Designing a minibinder against the NUDIX hydrolase YjhB

The target was the ADP-ribose pyrophosphatase YjhB, a NUDIX family protein from Fodinibius.

Target sequence: MESGSIFSHRLRTRVCGLLVRSQKILLTQIYSPAQNALVWMPPGGALKPGETLREALAREFAEETSLEVTVRDLLHINEFIESPFHAIEFFFEVSDPQGEVALGTDPELDEEDQLLRDIQWFPTGDLPEESFSPRSLLAVIRNWENRQSLPISEHK

Starting binder: GFEAYFFPPTPYLYAYLLRVVGRKDPEAARAAREYVEERLRRGEVSFDDPDEVAEVVRDGLREKGYPEYAALIERLYERMQ

Every structure and binding effect described here was computed, and none was observed in an experiment.

The first variant was p.Lys24Glu/p.Glu52Arg/p.Arg58Gly. Lys24, in the binder's first helix, had hydrogen-bonded to the backbone of target Glu108. In the third helix, Glu52 had grazed target Ser5 and Arg58 had rested against target Ile6. The prediction classed the set as affinity-reducing, and the starting design remained the current lead. No reliable binding arrangement emerged. Placing glutamate beside an acidic loop, or flexible glycine within a helix, could each have contributed.

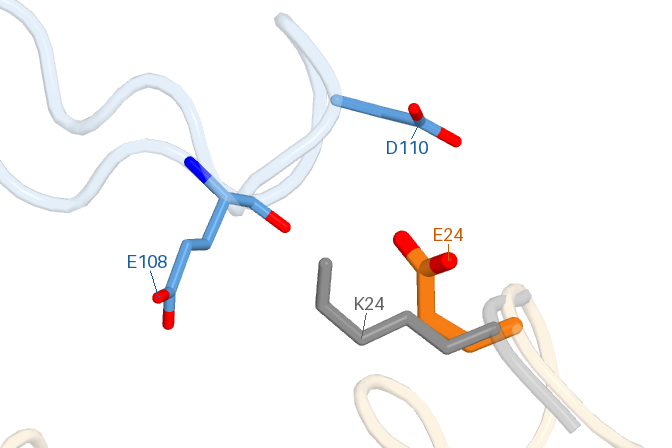
The p.Lys24Glu swap near target Glu108 and Asp110, with the old side chain gray, the new one orange and target residues blue. In every panel, a dashed line is a polar contact in that particular model; a bond that most other predictions lack is treated as absent in the text.

Next came p.Tyr12Asn/p.Leu72Phe. Tyr12, in the first helix, had lain against target Asn36, and Leu72, in the fourth, against target Glu108. The pair yielded a binder predicted to grip more firmly, and it became the current lead. Asn12 kept the same neighbor, Phe72 reached target Leu109 as well as Glu108, and binder Tyr16 gained contact with target Tyr31. A broader nonpolar surface over Leu109 may have helped, though neither swap was tested alone.

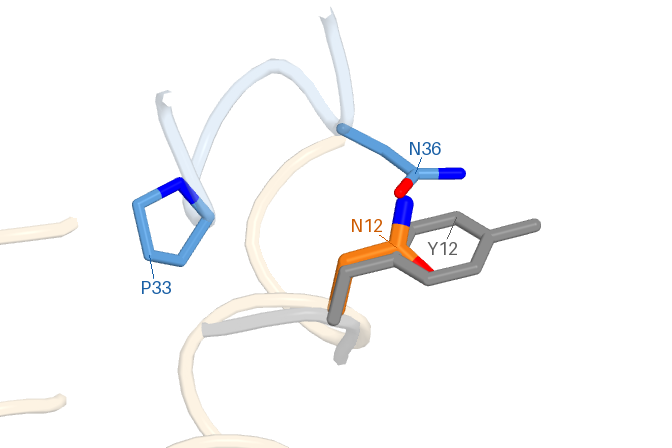
The p.Tyr12Asn swap with target Pro33 and Asn36.

The swap p.Leu76Asn replaced a fourth-helix leucine that had nestled against target Leu109 and Leu115. The computed call on binding was unfavorable. Asn76 only brushed those leucines and the nearby Asp106 and Glu108, while binder Tyr16 lost target Tyr31. A polar amide was probably a poor partner for this greasy patch.

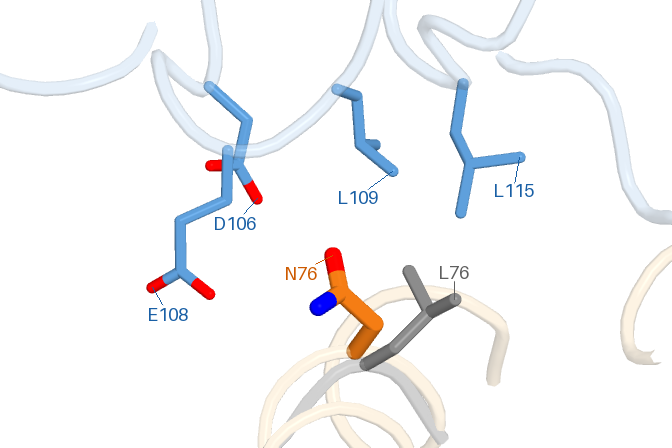
The p.Leu76Asn swap with target Asp106, Glu108, Leu109 and Leu115.

With p.Arg58Ile, the change fell on an arginine that only skimmed target Ile6 in the current lead. It was classed as neutral for predicted affinity and was not kept. Ile58 settled against target Phe7, a reasonable nonpolar pairing that apparently added little.

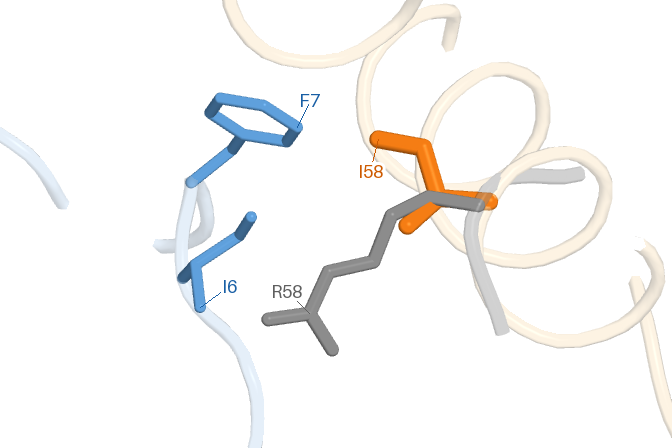
The p.Arg58Ile swap with target Ile6 and Phe7.

The variant p.Leu13Val shortened a first-helix residue that had touched target Ala34. The binder was expected to hold on about as firmly, so the current lead stood. Val13 still met Ala34. Binder Asn12 moved from target Asn36 to Ala34, hydrogen-bonding to its backbone, and binder Pro9 found target Phe85, but binder Leu76 lost target Leu115. These gains and losses seemed to cancel.

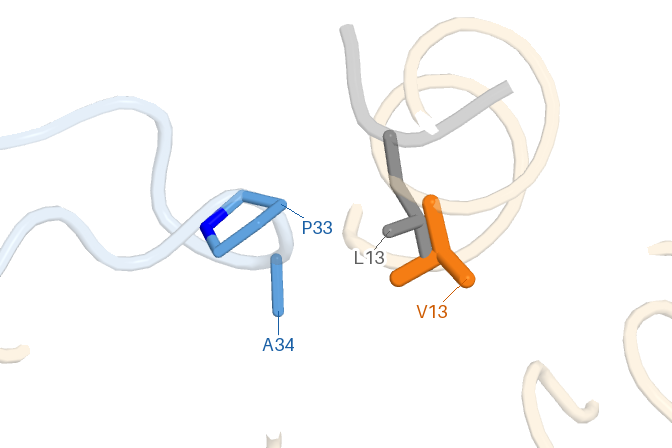
The p.Leu13Val swap with target Pro33 and Ala34.

In p.Asp49Val/p.Glu74Phe/p.Arg79His, the loop residue Asp49 had lightly touched target Ser8, His9 and Pro84. In the fourth helix, Glu74 had leaned on target Ile6 and Phe7, and Arg79 had formed a salt bridge with target Asp106. The predicted effect was strongly unfavorable, and the set was dropped. The complex could not be modelled with confidence. Histidine, shorter than arginine and mostly uncharged, would struggle to keep that bridge, but any of the swaps could have been responsible.

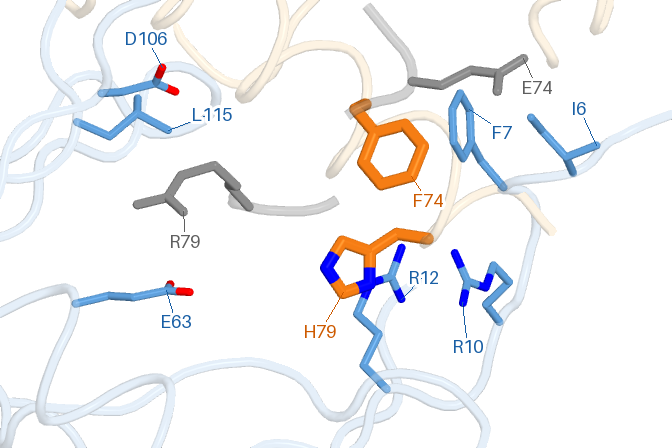
The p.Arg79His and p.Glu74Phe swaps, with the variant laid onto the earlier design's pose, near target Ile6, Phe7 and Asp106.

The set p.Val20Lys/p.Asp49Leu/p.Glu55Tyr altered that lightly engaged aspartate again. Val20, in the first helix, had sat against target Leu109 and Asp113, and Glu55, in the third, had hydrogen-bonded to target Ser5. The modelled classification was sharply affinity-reducing. With no dependable placement of the binder, the cause remained open. Lysine may have brought charge too close to Leu109, or tyrosine may have disrupted the bonding to Ser5.

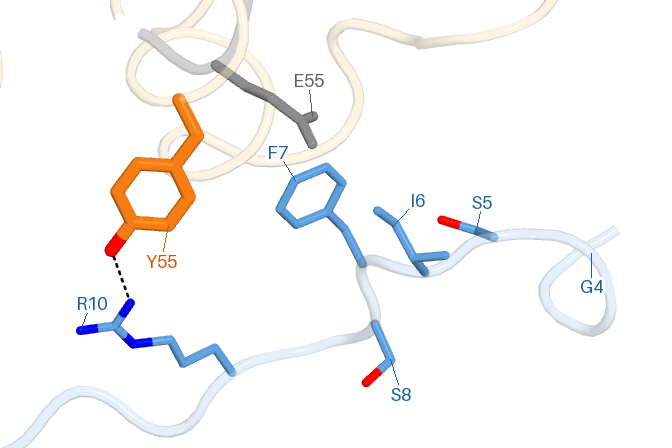
The p.Glu55Tyr swap with target Ser5, Ile6, Phe7 and Ser8.

On its own, p.Arg23Gly removed a first-helix side chain that had made salt bridges with target Asp110, Glu112 and Asp113. The resulting binder was predicted to grip far less firmly and was discarded. It had no trustworthy position on the target. This single swap suggested that a long, positive side chain facing the acidic cluster was an anchor, although glycine may also have loosened the helix.

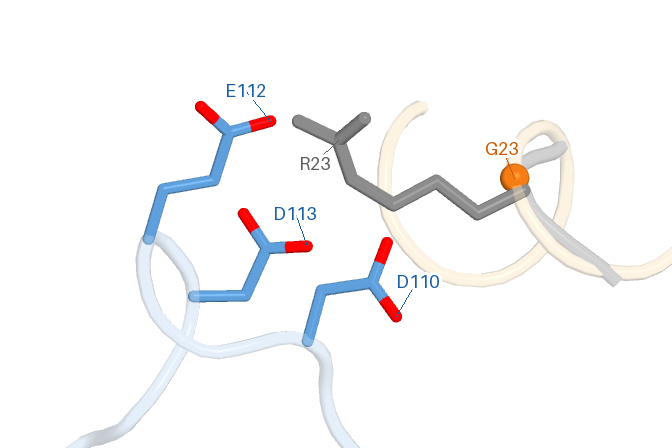
The p.Arg23Gly swap, with the variant laid onto the earlier design's pose, near target Asp110, Glu112 and Asp113.

Then came p.Asn12Glu/p.Tyr16Ile/p.Arg75Pro. Asn12 had touched target Asn36, and Arg75 had paired with the charge of target Glu108. Tyr16, in the first helix, had fitted among target Tyr31, Pro33, Asp113 and Leu115, hydrogen-bonding to the Asp113 backbone. The computed verdict was heavily unfavorable. No convincing complex was found. Isoleucine could not supply tyrosine's hydroxyl, and proline would both erase a salt bridge and strain the fourth helix, so several explanations were plausible.

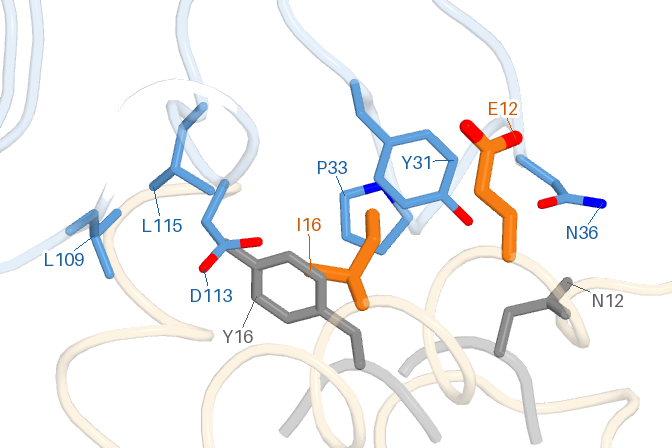
The p.Tyr16Ile and p.Asn12Glu swaps with target Tyr31, Pro33, Asn36, Asp113 and Leu115.

The variant p.Asn12Tyr/p.Asp49Thr/p.Gly60Ala restored tyrosine where Asn12 had met target Asn36. Asp49 had been skirting target Ser8, His9 and Pro84, and Gly60, in the third helix, had no steady partner on the target. The prediction was affinity-neutral, leaving the current lead in place. Tyr12 met Asn36, Thr49 rested on Pro84, and Ala60 stayed clear of the target. Binder Arg58 gained target Phe7, while binder Leu13 and Glu55 lost packing with target Ala34 and Ser5, respectively. Opposing effects could have been hidden in the total.

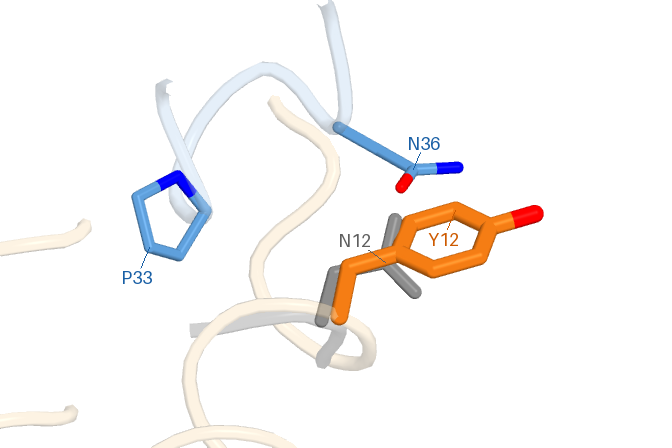
The p.Asn12Tyr swap with target Pro33 and Asn36.

In p.Tyr16Ile/p.Leu76Thr, both original residues had touched target Leu115. Tyr16 had also engaged target Tyr31, Pro33 and Asp113, and Leu76 target Leu109. The modelled grip was weaker, and the pair was set aside. Ile16 retained only Tyr31, and Thr76 scarcely reached the leucines. The binder shifted, bringing its Pro50 and Tyr77 onto target Pro33 and its Met80 onto target Tyr31. Those contacts apparently could not make up for smaller side chains over the nonpolar patch.

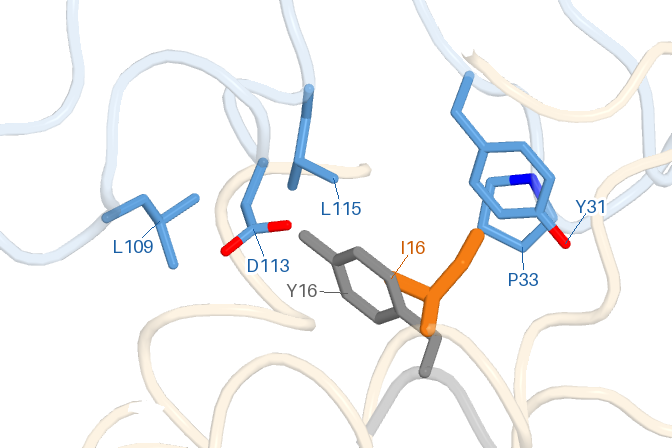
The p.Tyr16Ile swap with target Tyr31, Pro33, Leu109, Asp113 and Leu115.

The swap p.Asp49Thr was then tried alone, at the loop position that had glanced off target Ser8, His9 and Pro84. The predicted call was favorable, and this became the current lead. Thr49 lay against Pro84, where its methyl group plausibly suited the ring better than a carboxylate had. Binder Phe2 gained target Arg14, and binder Phe7 gained target Phe80 and Glu82, although binder Asn12 and Glu55 let go of target Asn36 and Ser5. The companion swaps in the earlier combination may have masked this benefit.

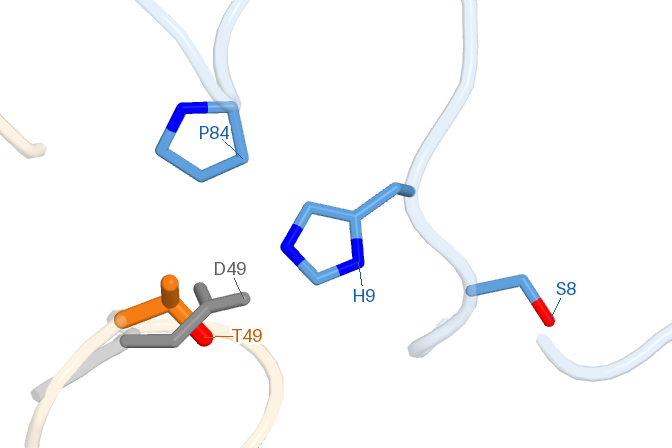
The p.Asp49Thr swap with target Ser8, His9 and Pro84.

Next was p.Ala4Glu/p.Pro11Leu/p.Arg58His. Ala4, in the binder's opening loop, had touched target Val39 and made a backbone hydrogen bond to target Ser32. Pro11, in the first helix, had no lasting target contact, and Arg58 now lay on target Phe7. The set was classed as affinity-enhancing in the prediction and was carried forward. His58 stayed on Phe7, while neither Glu4 nor Leu11 steadily engaged the target. The pose shifted, and binder Gly1 and Phe2 released target Ser133 and Arg12. Binder Pro9 gained target Ala34, and binder Asp51 hydrogen-bonded to the backbone of target His9. The new seating may explain the gain, but no one swap could be credited.

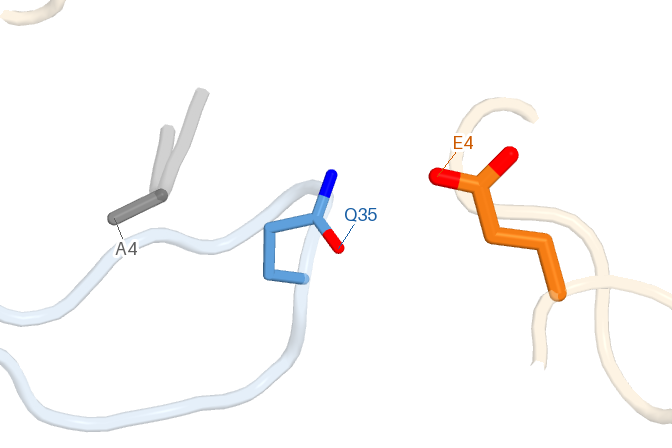
The p.Ala4Glu swap, with the old binder laid onto the new pose, near target Gln35.

The swap p.Leu61Phe changed a third-helix residue with no regular contact on the target. It gave a binder expected to grip less firmly, and it was not retained. Phe61 also stayed off the target, while binder Asp51 gained a salt bridge with target Arg12 and lost packing against target His9. The contacts did not explain the decline, though the larger ring may have disturbed the binder's own fold.

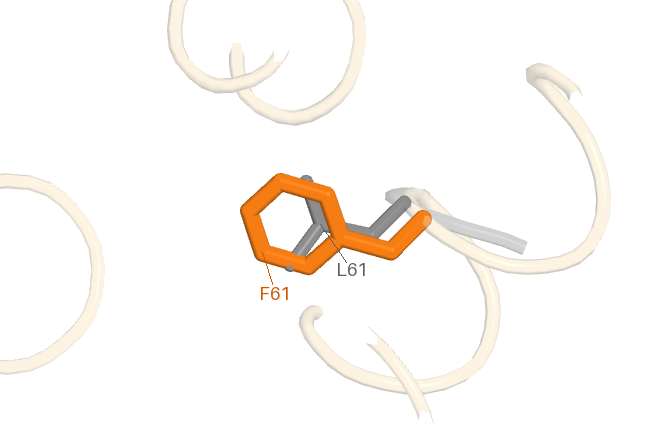
The p.Leu61Phe swap, with no target residue close enough to draw.

In p.Val20Tyr/p.Asp51Ser/p.Glu74Asp, Val20 had adjoined target Leu109 and Asp113, and Glu74 target Ile6 and Phe7. Asp51, in the third helix, had touched target Phe7 and hydrogen-bonded to target His9. The computed effect on binding was very unfavorable, and the current lead held. No bound arrangement could be trusted. Tyrosine might have crowded a site sized for valine, while the shorter residues might have fallen short of their partners.

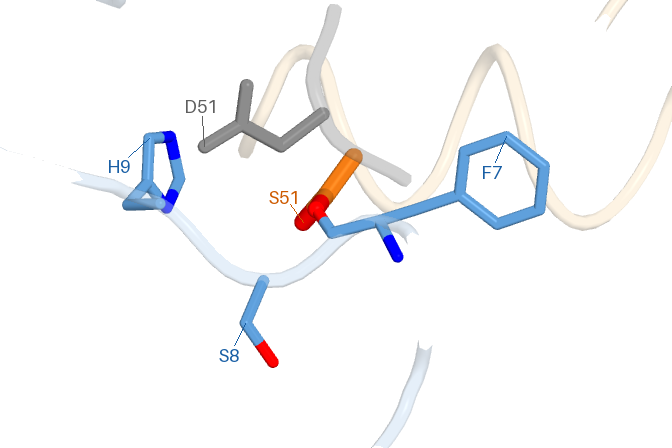
The p.Asp51Ser swap with target Phe7, Ser8 and His9.

The set p.Phe7Asn/p.Pro8Arg/p.Gly60Ala involved binder residues that had no steady target contact in the current lead. It was predicted to enhance affinity and took over as the current lead. Arg8 just reached target Ala34, Asn7 and Ala60 remained unengaged, and binder Asp51 gained a salt bridge with target Arg12. That bridge had also appeared with p.Leu61Phe, so it was an incomplete explanation. Alanine may have steadied the third helix, but its contribution was never isolated.

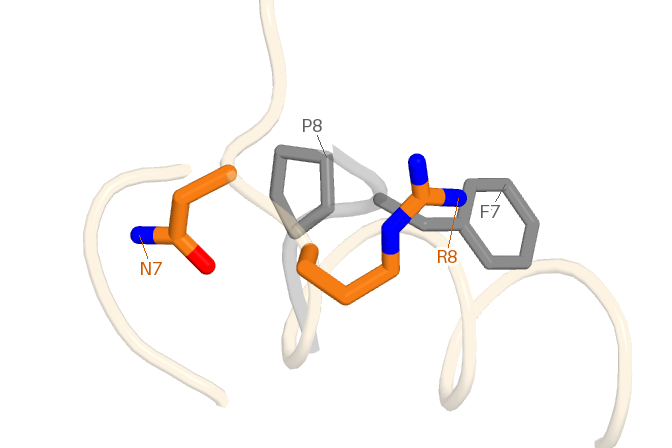
The p.Pro8Arg and p.Phe7Asn swaps, with no target residue close enough to draw.

With p.Pro50Ile, the change was to a third-helix proline that had rested on target Phe85. The modelled grip was about as firm as before, and the swap was not adopted. Ile50 spread across target Arg12, Pro84 and Phe85, but binder Asp51 lost target Phe7 and its hydrogen bond to the target His9 backbone. One residue's gain seemed to come at its neighbor's expense.

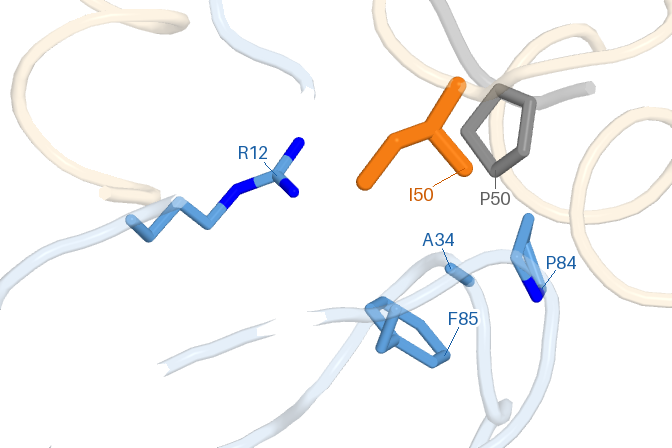
The p.Pro50Ile swap with target Arg12, Ala34, Pro84 and Phe85.

In p.Tyr16Trp/p.Ala54Val/p.Arg79Pro, Tyr16 had contacted target Tyr31 and Pro33 and bonded to the backbone of target Asp113. Ala54 had touched target Phe7, and Arg79 had bridged to target Asp106 and Glu108. The predicted call was strongly unfavorable. Trp16 lay against target Pro33 and Leu115 without the hydrogen bond, Val54 kept Phe7, and Pro79 was disengaged. Binder Asp51 lost its bond to the target His9 backbone, and binder Ile73 lost target Phe7. The missing polar links and a proline within the fourth helix were likely contributors.

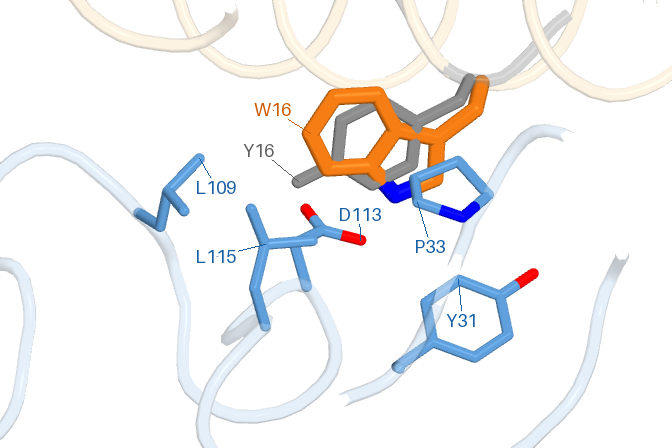
The p.Tyr16Trp swap with target Tyr31, Pro33, Leu109, Asp113 and Leu115.

The best design overall therefore carried p.Ala4Glu/p.Phe7Asn/p.Pro8Arg/p.Pro11Leu/p.Tyr12Asn/p.Asp49Thr/p.Arg58His/p.Gly60Ala/p.Leu72Phe. It was predicted to bind far better than the starting design, with a confidently modelled interface.

Final binder: GFEEYFNRPTLNLYAYLLRVVGRKDPEAARAAREYVEERLRRGEVSFDTPDEVAEVVHDALREKGYPEYAAFIERLYERMQ

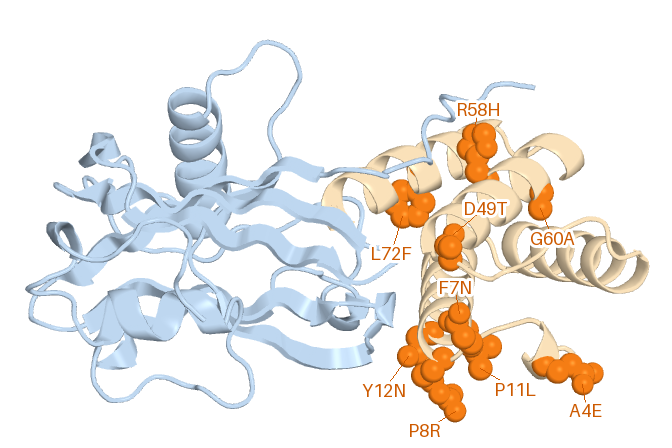
The whole final complex, with the target pale blue, the binder pale orange and side chains that differ from the start shown as orange spheres.

Taken together, the predictions favored positive side chains facing the target's acidic stretch from Asp106 to Asp113. Binder Arg23 had the clearest support, with Arg19, Arg75 and Arg79 also forming salt bridges. Beside them, target Leu109 and Leu115 were best served by nonpolar partners, supplied by binder Val20, Phe72, Leu76 and Met80. Binder Tyr16 combined a ring against target Tyr31 and Pro33 with a hydrogen bond to the target Asp113 backbone.

Across the interface, the favored design surrounded target Phe7 with binder Ala54, His58, Ile73 and Tyr77. It placed acidic Asp51 by target His9 and Arg12, small uncharged Thr49 on target Pro84, and Pro50 on target Phe85.

The predictions argued most directly against removing the binder's Arg23 side chain, making position 76 polar, or enlarging Leu61 to phenylalanine. Replacing binder Tyr16 or Val20, or putting proline into the fourth helix, also fared poorly, though only ever in combination with other swaps.